Client: The target is ferredoxin from Hyphomonadaceae: MAYRIHIHRRSTHWAKPSEGNITLDEVKALALKYPYLDFVEREERVGIGQCCGGKVCWTDDNILMGFQFAEGQLTADYVDDETVCRALYLAGLLKAKVQGDEGEFYRAGADGVEHYKS

The starting nanobody, numbered sequentially, is: QVQLQESGGGLVQAGGSLRLSCAASGRTSSIAVMGWFRQAPGKEREFVATVSLIDGDIVYADFVKGRFTLSRDNAKNMVYLQMNSLKPEDTAVYYCGAKTFPGYQRFVRLYGYWGQGTQVTVSS

This is the structural model for those sequences.
């Protein structure tokens, strides 16, 4: 299973949506406000219909470092130190946290990114 | 593709001043942060001062202590470093660096574009 990071407002990224959501409107507003961000709508056909979602992407053509919006969270499938830094920046704009699949939270350190368990 | 060109380096006596310039060309709309770094012989490249071209946020290294001032001309994609009260320990090659996303301005390894550098030598 690929390691992922999540931008969310809950106690943990797997907590119930009732603990808090990032809204689709907030994500779209970021892309309108900041010229280095785009929101790319993705429509996927599923067995019974077309589902809507989207990805927050960077205008520097680095689509792999984009963040898929779903269920009140943003998720990145490609993770390295740069992606974590980009996630931390977006989380700051959204008053949210960055958490990996192993439960660790991320923050900026003096010379790079750090992680910790709560 | 982004190209960066530094100018303004030279030899100056301690207490003196220099003004460095960096011009960006090419795909400049992709630049979010731009500024200055330095590398003395035998040492790693270190952060000096950068500005976010998105929100204007300027960050200085602690050793600057008000001696250097960063400014910019967005119309010309230029950044400038005014260096005053220069000390022999400021002797280094000064590099212009740029990165394509905002924030984390002190993190040298996040900068993907570099100039060739300009030598600053401060004599005692």
């Amino acid at each position: 299973m690929a390691y992922r990071i999540h931008i969310h407002r809950r106690s943990t990224h797997w907590a119930k949506p009732s603990e808090g959501n990032i809204t689709l409107d907030e994500v779209k507003a970021l892309a309108l406000k900041y010229p280095y961000l785009d929101f790319v709508e993705r429509e996927e056909r599923v067995g019974i219909g077309q589902c809507c979602g989207g990805k927050v992407c960077w205008t520097d053509d680095n689509i792999l470092m984009g963040f898929q919006f779903a269920e009140g969270q943003l998720t990145a499938d490609y993770v390295d130190d740069e992606t974590v830094c980009r996630a931390l920046y977006l989380a700051g704009l959204l008053k949210a946290k960055v958490q990996g699949d192993e439960g660790e939270f991320y923050r900026a350190g003096a010379d790079g990114v750090e992680h910790y368990k709560s | 593709q982004v190209q960066l060109q530094e100018s303004g380096g030279g030899l100056v006596q301690a207490g003196g001043s220099l003004r460095l310039s960096c011009a960006a060309s090419g795909r400049t709309s992709s630049i979010a942060v731009m500024g200055w770094f330095r590398q003395a012989p035998g040492k790693e490249r270190e952060f000096v001062a950068t500005v976010s071209l998105i929100d204007g946020d300027i960050v200085y290294a602690d050793f600057v202590k008000g001696r250097f001032t960063l400014s910019r001309d967005n119309a010309k994609n230029m950044v400038y470093l005014q260096m005053n009260s220069l000390k022999p320990e400021d002797t280094a090659v000064y590099y212009c660096g740029a990165k394509t996303f905002p924030g984390y301005q002190r993190f040298v390894r996040l900068y993907g574009y570099w100039g060739q550098g300009t030598q600053v030598t401060v004599s005692s």

Consultant: Every structure and outcome here is a computed prediction, with no experimental test behind it.

Client: What do Ser30→Ile in the binder's CDR1 and Leu110→Ile in its CDR3 do?

Consultant: They are expected to enhance affinity, and this mutant becomes the incumbent. Ser30 has no stable partner, whereas Ile30 rests against the target's Asp60. Ile110 keeps leucine's contacts with target Glu82 and Cys85 and adds Asp81 on the same helix. Binder Thr100 also gains a hydrogen bond to target Arg86. Broader packing may explain the gain, though neither substitution can be credited alone.

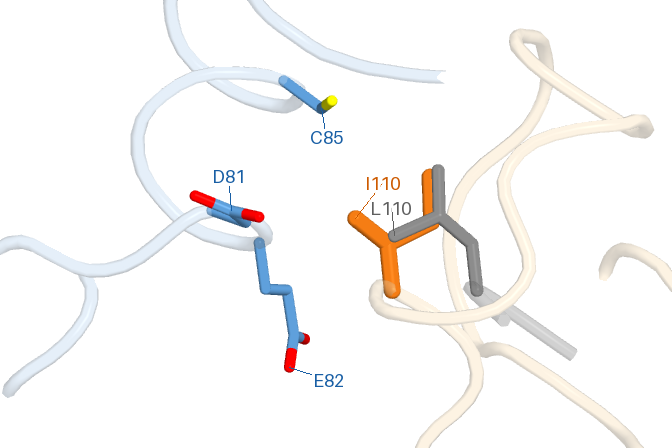
Leu110→Ile beside target Asp81, Glu82 and Cys85, with the old side chain gray, the new one orange and target residues blue. Each close-up shows one of several predicted models, with close polar atoms joined by dashes; some don't hold up in repeat predictions, and the text doesn't count them.

Client: What about Phe101→Gly with Phe107→Tyr, both in CDR3?

Consultant: The pair is predicted to be very harmful. In the incumbent, Phe101 lies against target Trp58, Glu82, Cys85 and Arg86, while Phe107 covers target Cys85, Ala108, Gly109, Asp111 and Gly112. Glycine removes one ring and tyrosine adds a polar hydroxyl to the other. Either could disturb packing, but the mutant cannot be placed reliably on the target.

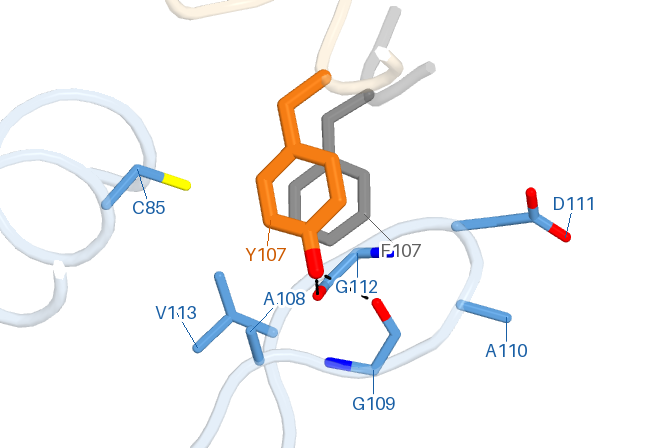
Phe107→Tyr beside target Cys85 and the stretch from Ala108 to Val113.

Client: How does Pro102→Ala fare with Tyr104→Trp?

Consultant: Affinity is expected to fall sharply, and no dependable binding arrangement emerges. The incumbent's Pro102 sits against target Tyr36 and Tyr89, and its Tyr104 against target Cys85, Leu88, Tyr89 and Ala108. Alanine may loosen a loop that proline constrains, and tryptophan may be too bulky.

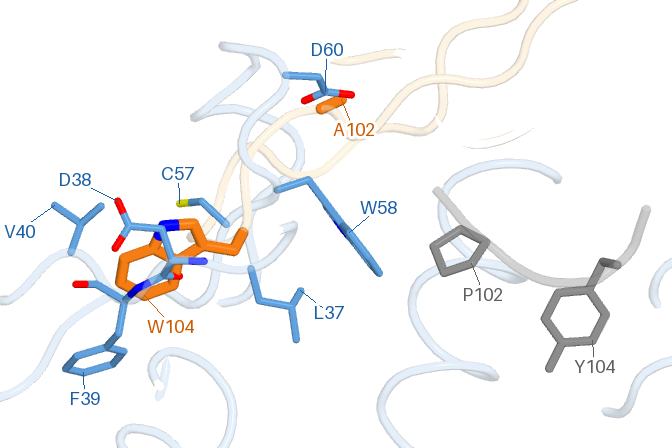
Pro102→Ala and Tyr104→Trp, overlaid on the earlier design's pose, with target Leu37 to Val40, Cys57, Trp58 and Asp60.

Client: And Thr100→Asn with Ile110→Asn?

Consultant: That is expected to reduce affinity. Asn100 keeps threonine's hydrogen bond to target Arg86 but trades Asp60 for bonds to Asp61 and the Thr59 backbone. Asn110 only grazes target Glu82 and Cys85. Elsewhere, binder Ile30 and Ala32 gain target Thr59 and Tyr36 respectively, while binder Phe107 loses target Ala108 and Gly109. The new contacts apparently fail to repay the lost packing.

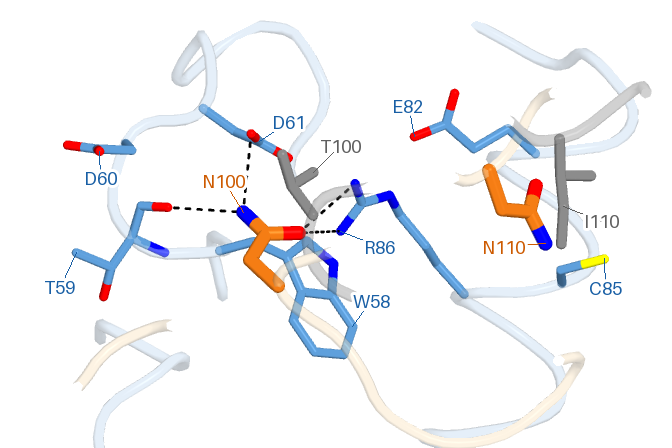
Thr100→Asn and Ile110→Asn with target Trp58 to Asp61, Glu82, Cys85 and Arg86.

Client: What happens with Ile54→Phe in CDR2 and Gly103→Ala in CDR3?

Consultant: They are predicted to be harmless but bring no clear gain, so the incumbent stays. Phe54 meets target Tyr36 just as isoleucine does, and Ala103 reaches target Tyr89 where glycine has no lasting contact. However, binder Phe101 loses target Glu82 and binder Tyr104 loses Tyr89, so gains and losses may cancel.

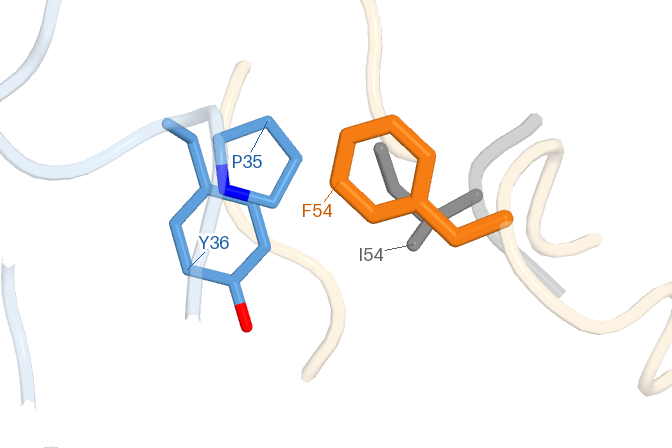
Ile54→Phe beside target Pro35 and Tyr36.

Client: How about Arg27→Tyr in CDR1 with Thr100→Ile?

Consultant: This mutant is predicted to be harmful. Arg27 forms a salt bridge with target Asp61 and a hydrogen bond to the Thr59 backbone, whereas tyrosine simply leans on Asp60. Ile100 packs against target Trp58 and Arg86 and bonds to Trp58 through its backbone, but gives up threonine's hydrogen bonds to Asp60 and Arg86. Binder Phe107 also loses target Gly109. The acidic loop plausibly misses its polar partners.

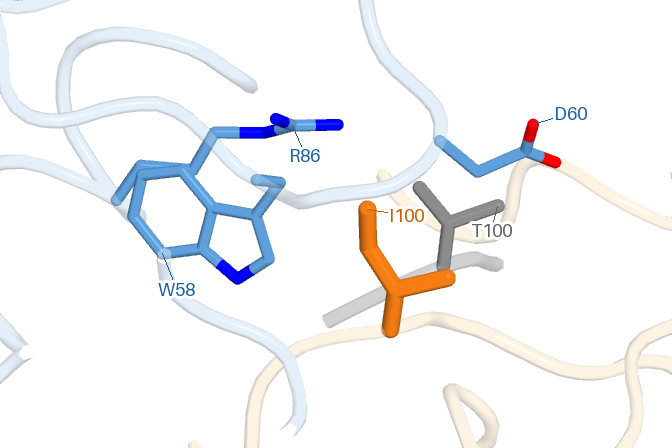
Thr100→Ile among target Trp58, Asp60 and Arg86.

Client: What comes of Ile54→His with Phe101→Tyr?

Consultant: They are expected to reduce affinity greatly. His54 no longer holds steadily against target Tyr36, and Tyr101 keeps target Trp58, Cys85 and Arg86 but loses Glu82. Both put polar groups where nonpolar side chains pack, which may be costly, though the contact changes seem modest for so large a drop.

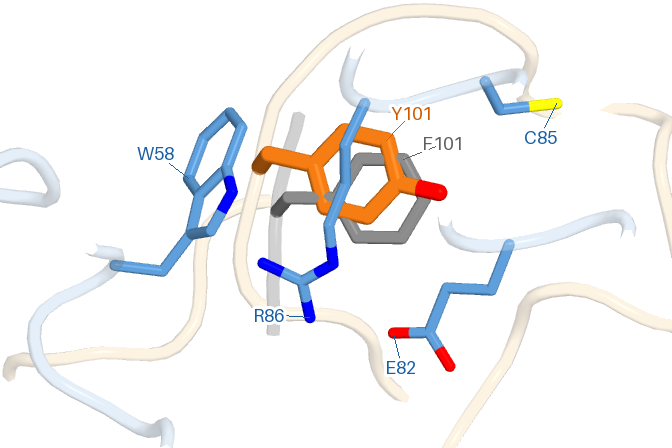
Phe101→Tyr with target Trp58, Glu82, Cys85 and Arg86.

Client: And Pro102→Gly with Ile110→Leu?

Consultant: The predicted effect is very harmful, leaving no trustworthy bound structure. Leucine restores the starting residue beside the target's Glu82 and Cys85, so suspicion leans toward glycine, although it is not tested alone. It removes the proline ring that meets target Tyr36 and Tyr89 and could make CDR3 too flexible.

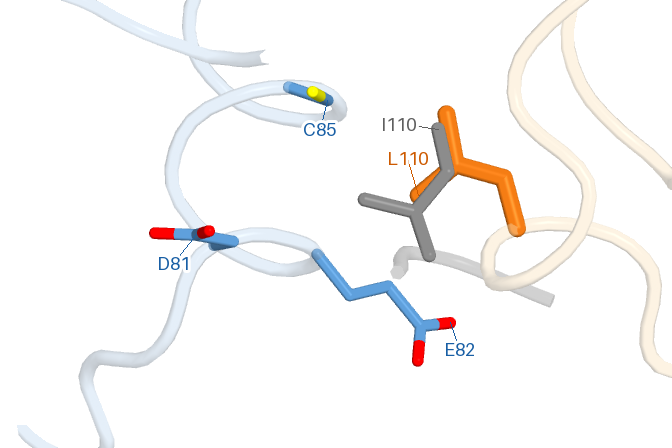
Ile110→Leu beside target Asp81, Glu82 and Cys85.

Client: What does Tyr104→Ile do alongside Ile110→Lys?

Consultant: A large loss of affinity is expected, and the mutant's contacts cannot be assigned. Isoleucine lacks the flat ring that Tyr104 spreads over target Cys85, Leu88, Tyr89 and Ala108. Lysine might seem suited to target Asp81 and Glu82, but Ile110 also packs against Cys85, where a charge may be unwelcome.

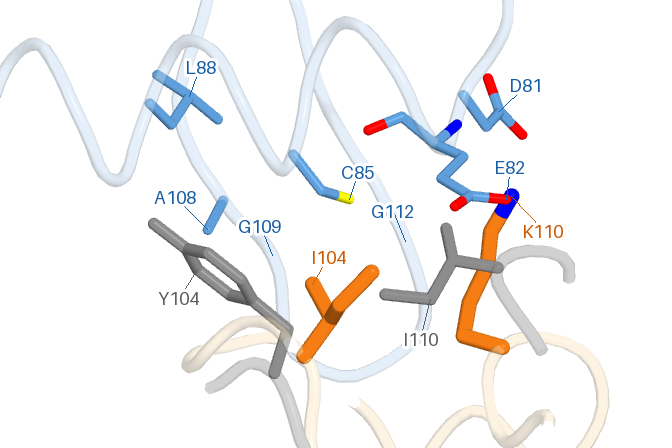
Tyr104→Ile and Ile110→Lys with target Asp81, Glu82, Cys85, Leu88 and Ala108.

Client: Suppose the substitutions are Arg27→Lys and Thr100→Gln.

Consultant: Predicted affinity is about unchanged, and the incumbent is kept. Lys27 makes a salt bridge to target Asp60 in place of arginine's to Asp61. Gln100 exchanges threonine's bonds to target Asp60 and Arg86 for packing and a backbone hydrogen bond with Trp58, plus a bond to the Thr59 backbone. Binder Phe107 loses target Gly109. The acidic loop seems to accept a rearranged network that retains a positive charge and polar partners.

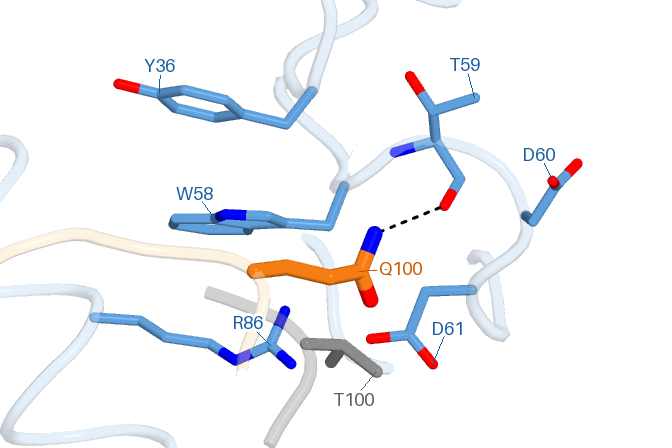
Thr100→Gln with target Tyr36, Trp58 to Asp61 and Arg86.

Client: What about Pro102→Leu with Ile110→Phe?

Consultant: Together they are expected to reduce affinity severely. Both enlarge residues already touching the target, Pro102 at its Tyr36 and Tyr89, and Ile110 at its Asp81, Glu82 and Cys85. Crowding or an altered loop shape is plausible, but there is no reliable complex to inspect.

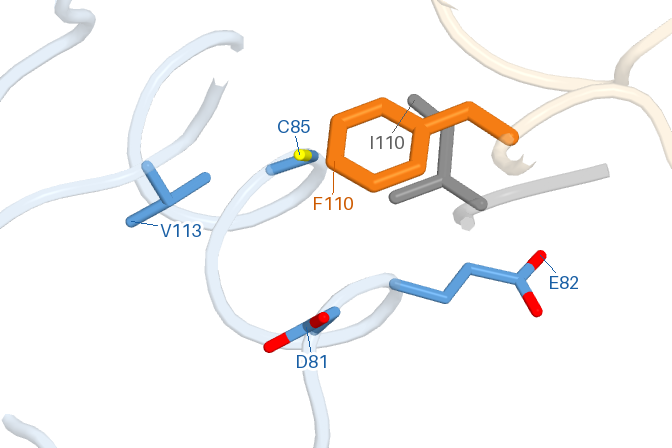
Ile110→Phe near target Asp81, Glu82, Cys85 and Val113.

Client: And Phe101→Gln with Ile110→Tyr?

Consultant: This pair is also predicted to be very harmful, with the binder's placement left uncertain. Glutamine puts a polar amide where phenylalanine covers target Trp58 and Cys85, and tyrosine may not fit isoleucine's space on the target helix.

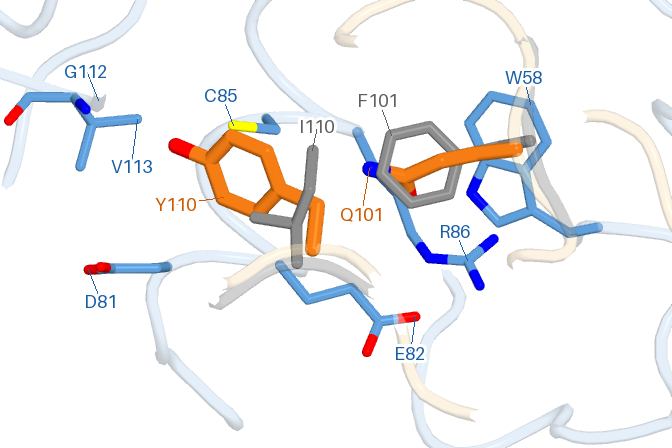
Phe101→Gln and Ile110→Tyr, overlaid on the earlier design's pose, with target Trp58, Asp81, Glu82, Cys85 and Arg86.

Client: How does Phe101→Leu fare with Ile110→Leu?

Consultant: It is expected to enhance affinity greatly, and this mutant, still carrying Ile30, becomes the incumbent. Leu101 keeps target Trp58, Cys85 and Arg86 and exchanges Glu82 for Tyr89. Leu110 holds target Glu82 and Cys85 but releases Asp81.

Elsewhere, binder Ile30 extends to target Tyr36 and Thr59, and binder Arg27 gains a hydrogen bond to Thr59. The binder's Ile54, Thr100 and Tyr104 lose target Tyr36, Arg86 and Tyr89 respectively. A smaller, still hydrophobic residue at 101 may let the loops settle better, though the two substitutions are not separated.

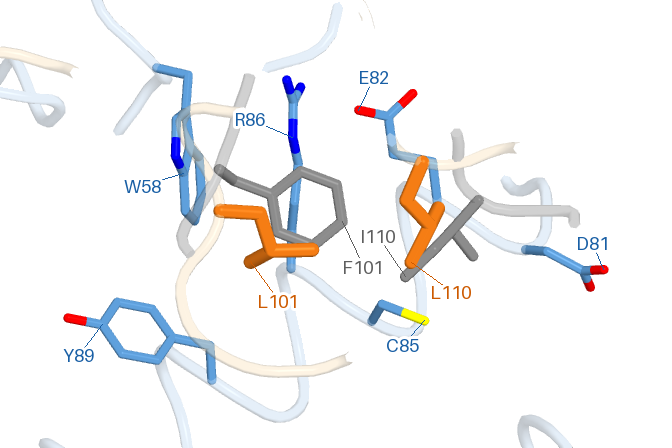
Phe101→Leu and Ile110→Leu with target Trp58, Asp81, Glu82, Cys85, Arg86 and Tyr89.

Client: What follows from Tyr104→Arg and Tyr113→Gly in CDR3?

Consultant: They are predicted to be very harmful, yielding no credible docked arrangement. The incumbent's Tyr104 rests on target Cys85 and Ala108, a largely nonpolar patch that probably suits arginine poorly. Its Tyr113 packs against and hydrogen-bonds to target Asp60, and glycine has no side chain to offer there.

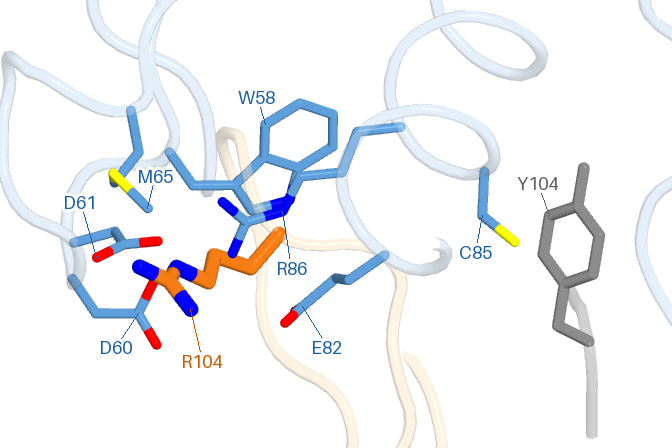
Tyr104→Arg, overlaid on the earlier design's pose, with target Trp58, Asp60, Asp61, Met65, Glu82, Cys85 and Arg86.

Client: What about Ile30→Ser with Arg109→Ser?

Consultant: Expected affinity drops steeply. Ile30 spans target Tyr36, Thr59 and Asp60, while Arg109 in CDR3 forms a salt bridge with target Asp81. Small, uncharged serine probably fills neither role, although the mutant's position on the target is unresolved.

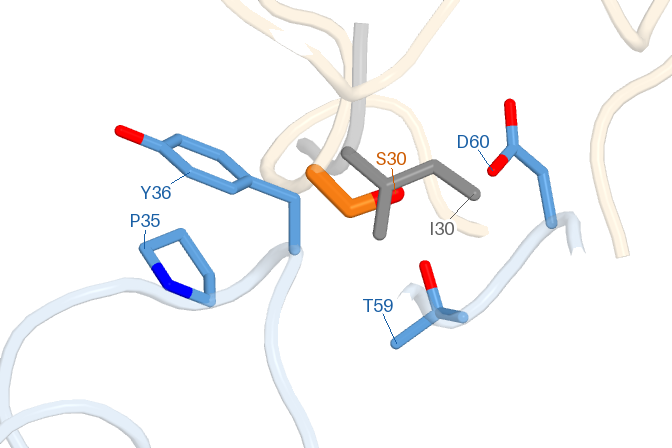
Ile30→Ser beside target Pro35, Tyr36, Thr59 and Asp60.

Client: And Arg27→Leu with Ile30→Phe?

Consultant: That is expected to reduce affinity greatly, again without a dependable structure. Leucine's side chain cannot reproduce Arg27's hydrogen bond to target Thr59, and it removes a positive charge near the acidic loop. Phenylalanine may overfill Ile30's place beside target Tyr36.

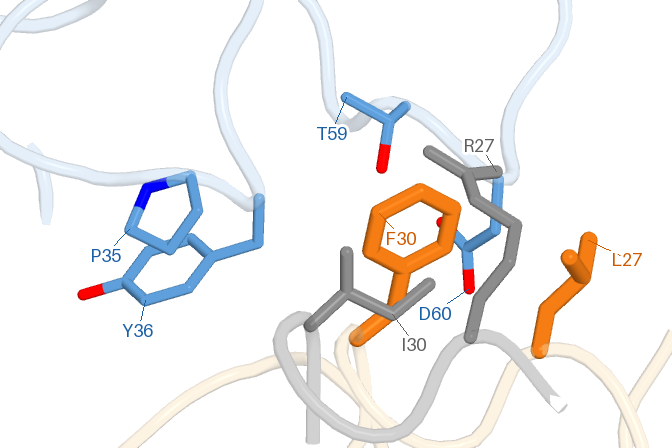
Arg27→Leu and Ile30→Phe with target Pro35, Tyr36, Thr59 and Asp60.

Client: What do Leu101→Phe and Tyr104→Phe do?

Consultant: They are predicted to be very harmful. Phe101 touches target Trp58 and Arg86 but lacks leucine's contacts with Cys85 and Tyr89. Phe104 keeps target Cys85 and Ala108 and adds Leu88. In the binder's CDR1, Arg27 loses its bond to target Thr59, and Ile30 loses target Tyr36 and Thr59. This fits the idea that a ring at 101 hinders CDR1's seating, though the missing hydroxyl at 104 could also matter.

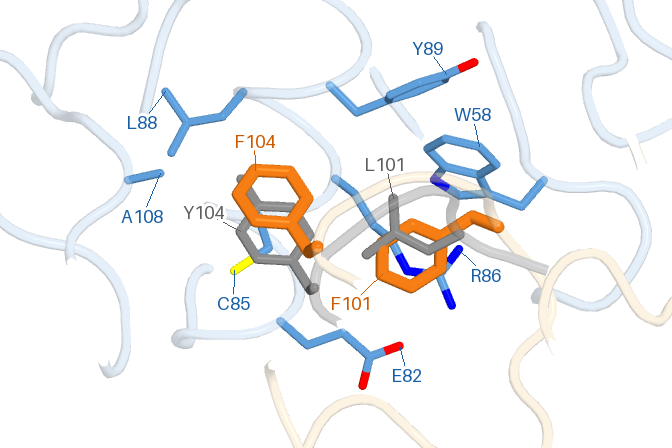
Leu101→Phe and Tyr104→Phe with target Trp58, Cys85, Arg86, Leu88, Tyr89 and Ala108.

Client: How about Ile30→Val with Leu101→Pro?

Consultant: A large reduction in affinity is expected, and no binding mode stands out. Valine shortens the side chain that reaches target Tyr36, Thr59 and Asp60. Proline, directly before the binder's Pro102, may bend CDR3 away from leucine's seat among target Trp58, Cys85, Arg86 and Tyr89.

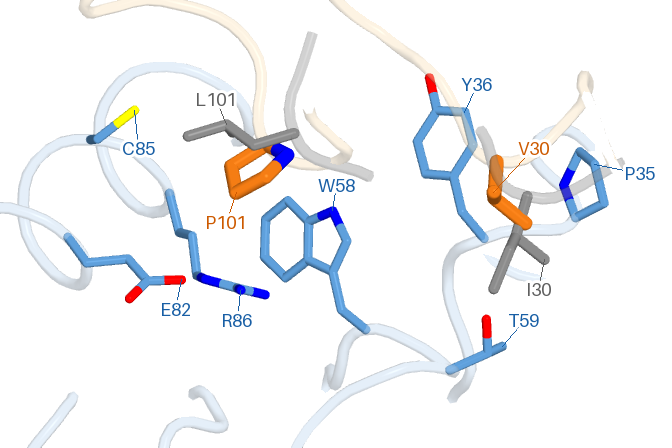
Ile30→Val and Leu101→Pro with target Tyr36, Trp58, Thr59, Cys85 and Arg86.

Client: Which design comes out best overall?

Consultant: The incumbent formed by Phe101→Leu and Ile110→Leu, which is predicted to bind far better than the starting nanobody. Because position 110 returns to leucine, its only net substitutions are Ser30→Ile and Phe101→Leu.

Its sequence is: QVQLQESGGGLVQAGGSLRLSCAASGRTSIIAVMGWFRQAPGKEREFVATVSLIDGDIVYADFVKGRFTLSRDNAKNMVYLQMNSLKPEDTAVYYCGAKTLPGYQRFVRLYGYWGQGTQVTVSS

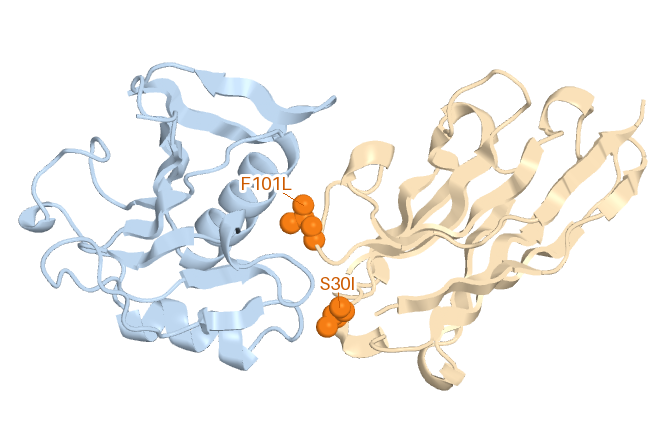
The final complex, with the target pale blue, the binder pale orange and the side chains from Ser30→Ile and Phe101→Leu as orange spheres.

Client: So what does this target want from a binder?

Consultant: The predictions favor medium-sized hydrophobic side chains on the binder: Leu101 against target Trp58, Cys85, Arg86 and Tyr89, Ile30 against target Tyr36, Thr59 and Asp60, and leucine or isoleucine at 110 against target Glu82 and Cys85. They also favor keeping the binder's rings, with Pro102 on target Tyr36 and Tyr89, Tyr104 on target Cys85 and Ala108, and Phe107 on target Asp111 and Gly112.

Around that core, they favor polar partners for the target's loop from Thr59 to Asp61, supplied by a positive residue at binder position 27 and hydrogen-bonding residues at 100 and 113. Binder Arg109 pairs with target Asp81.

They disfavor glycine at contact positions, polar residues or proline at 101, replacing Pro102 or Tyr104, and polar or aromatic residues at 110. Since every mutant pairs two substitutions, these single-position preferences remain inferences.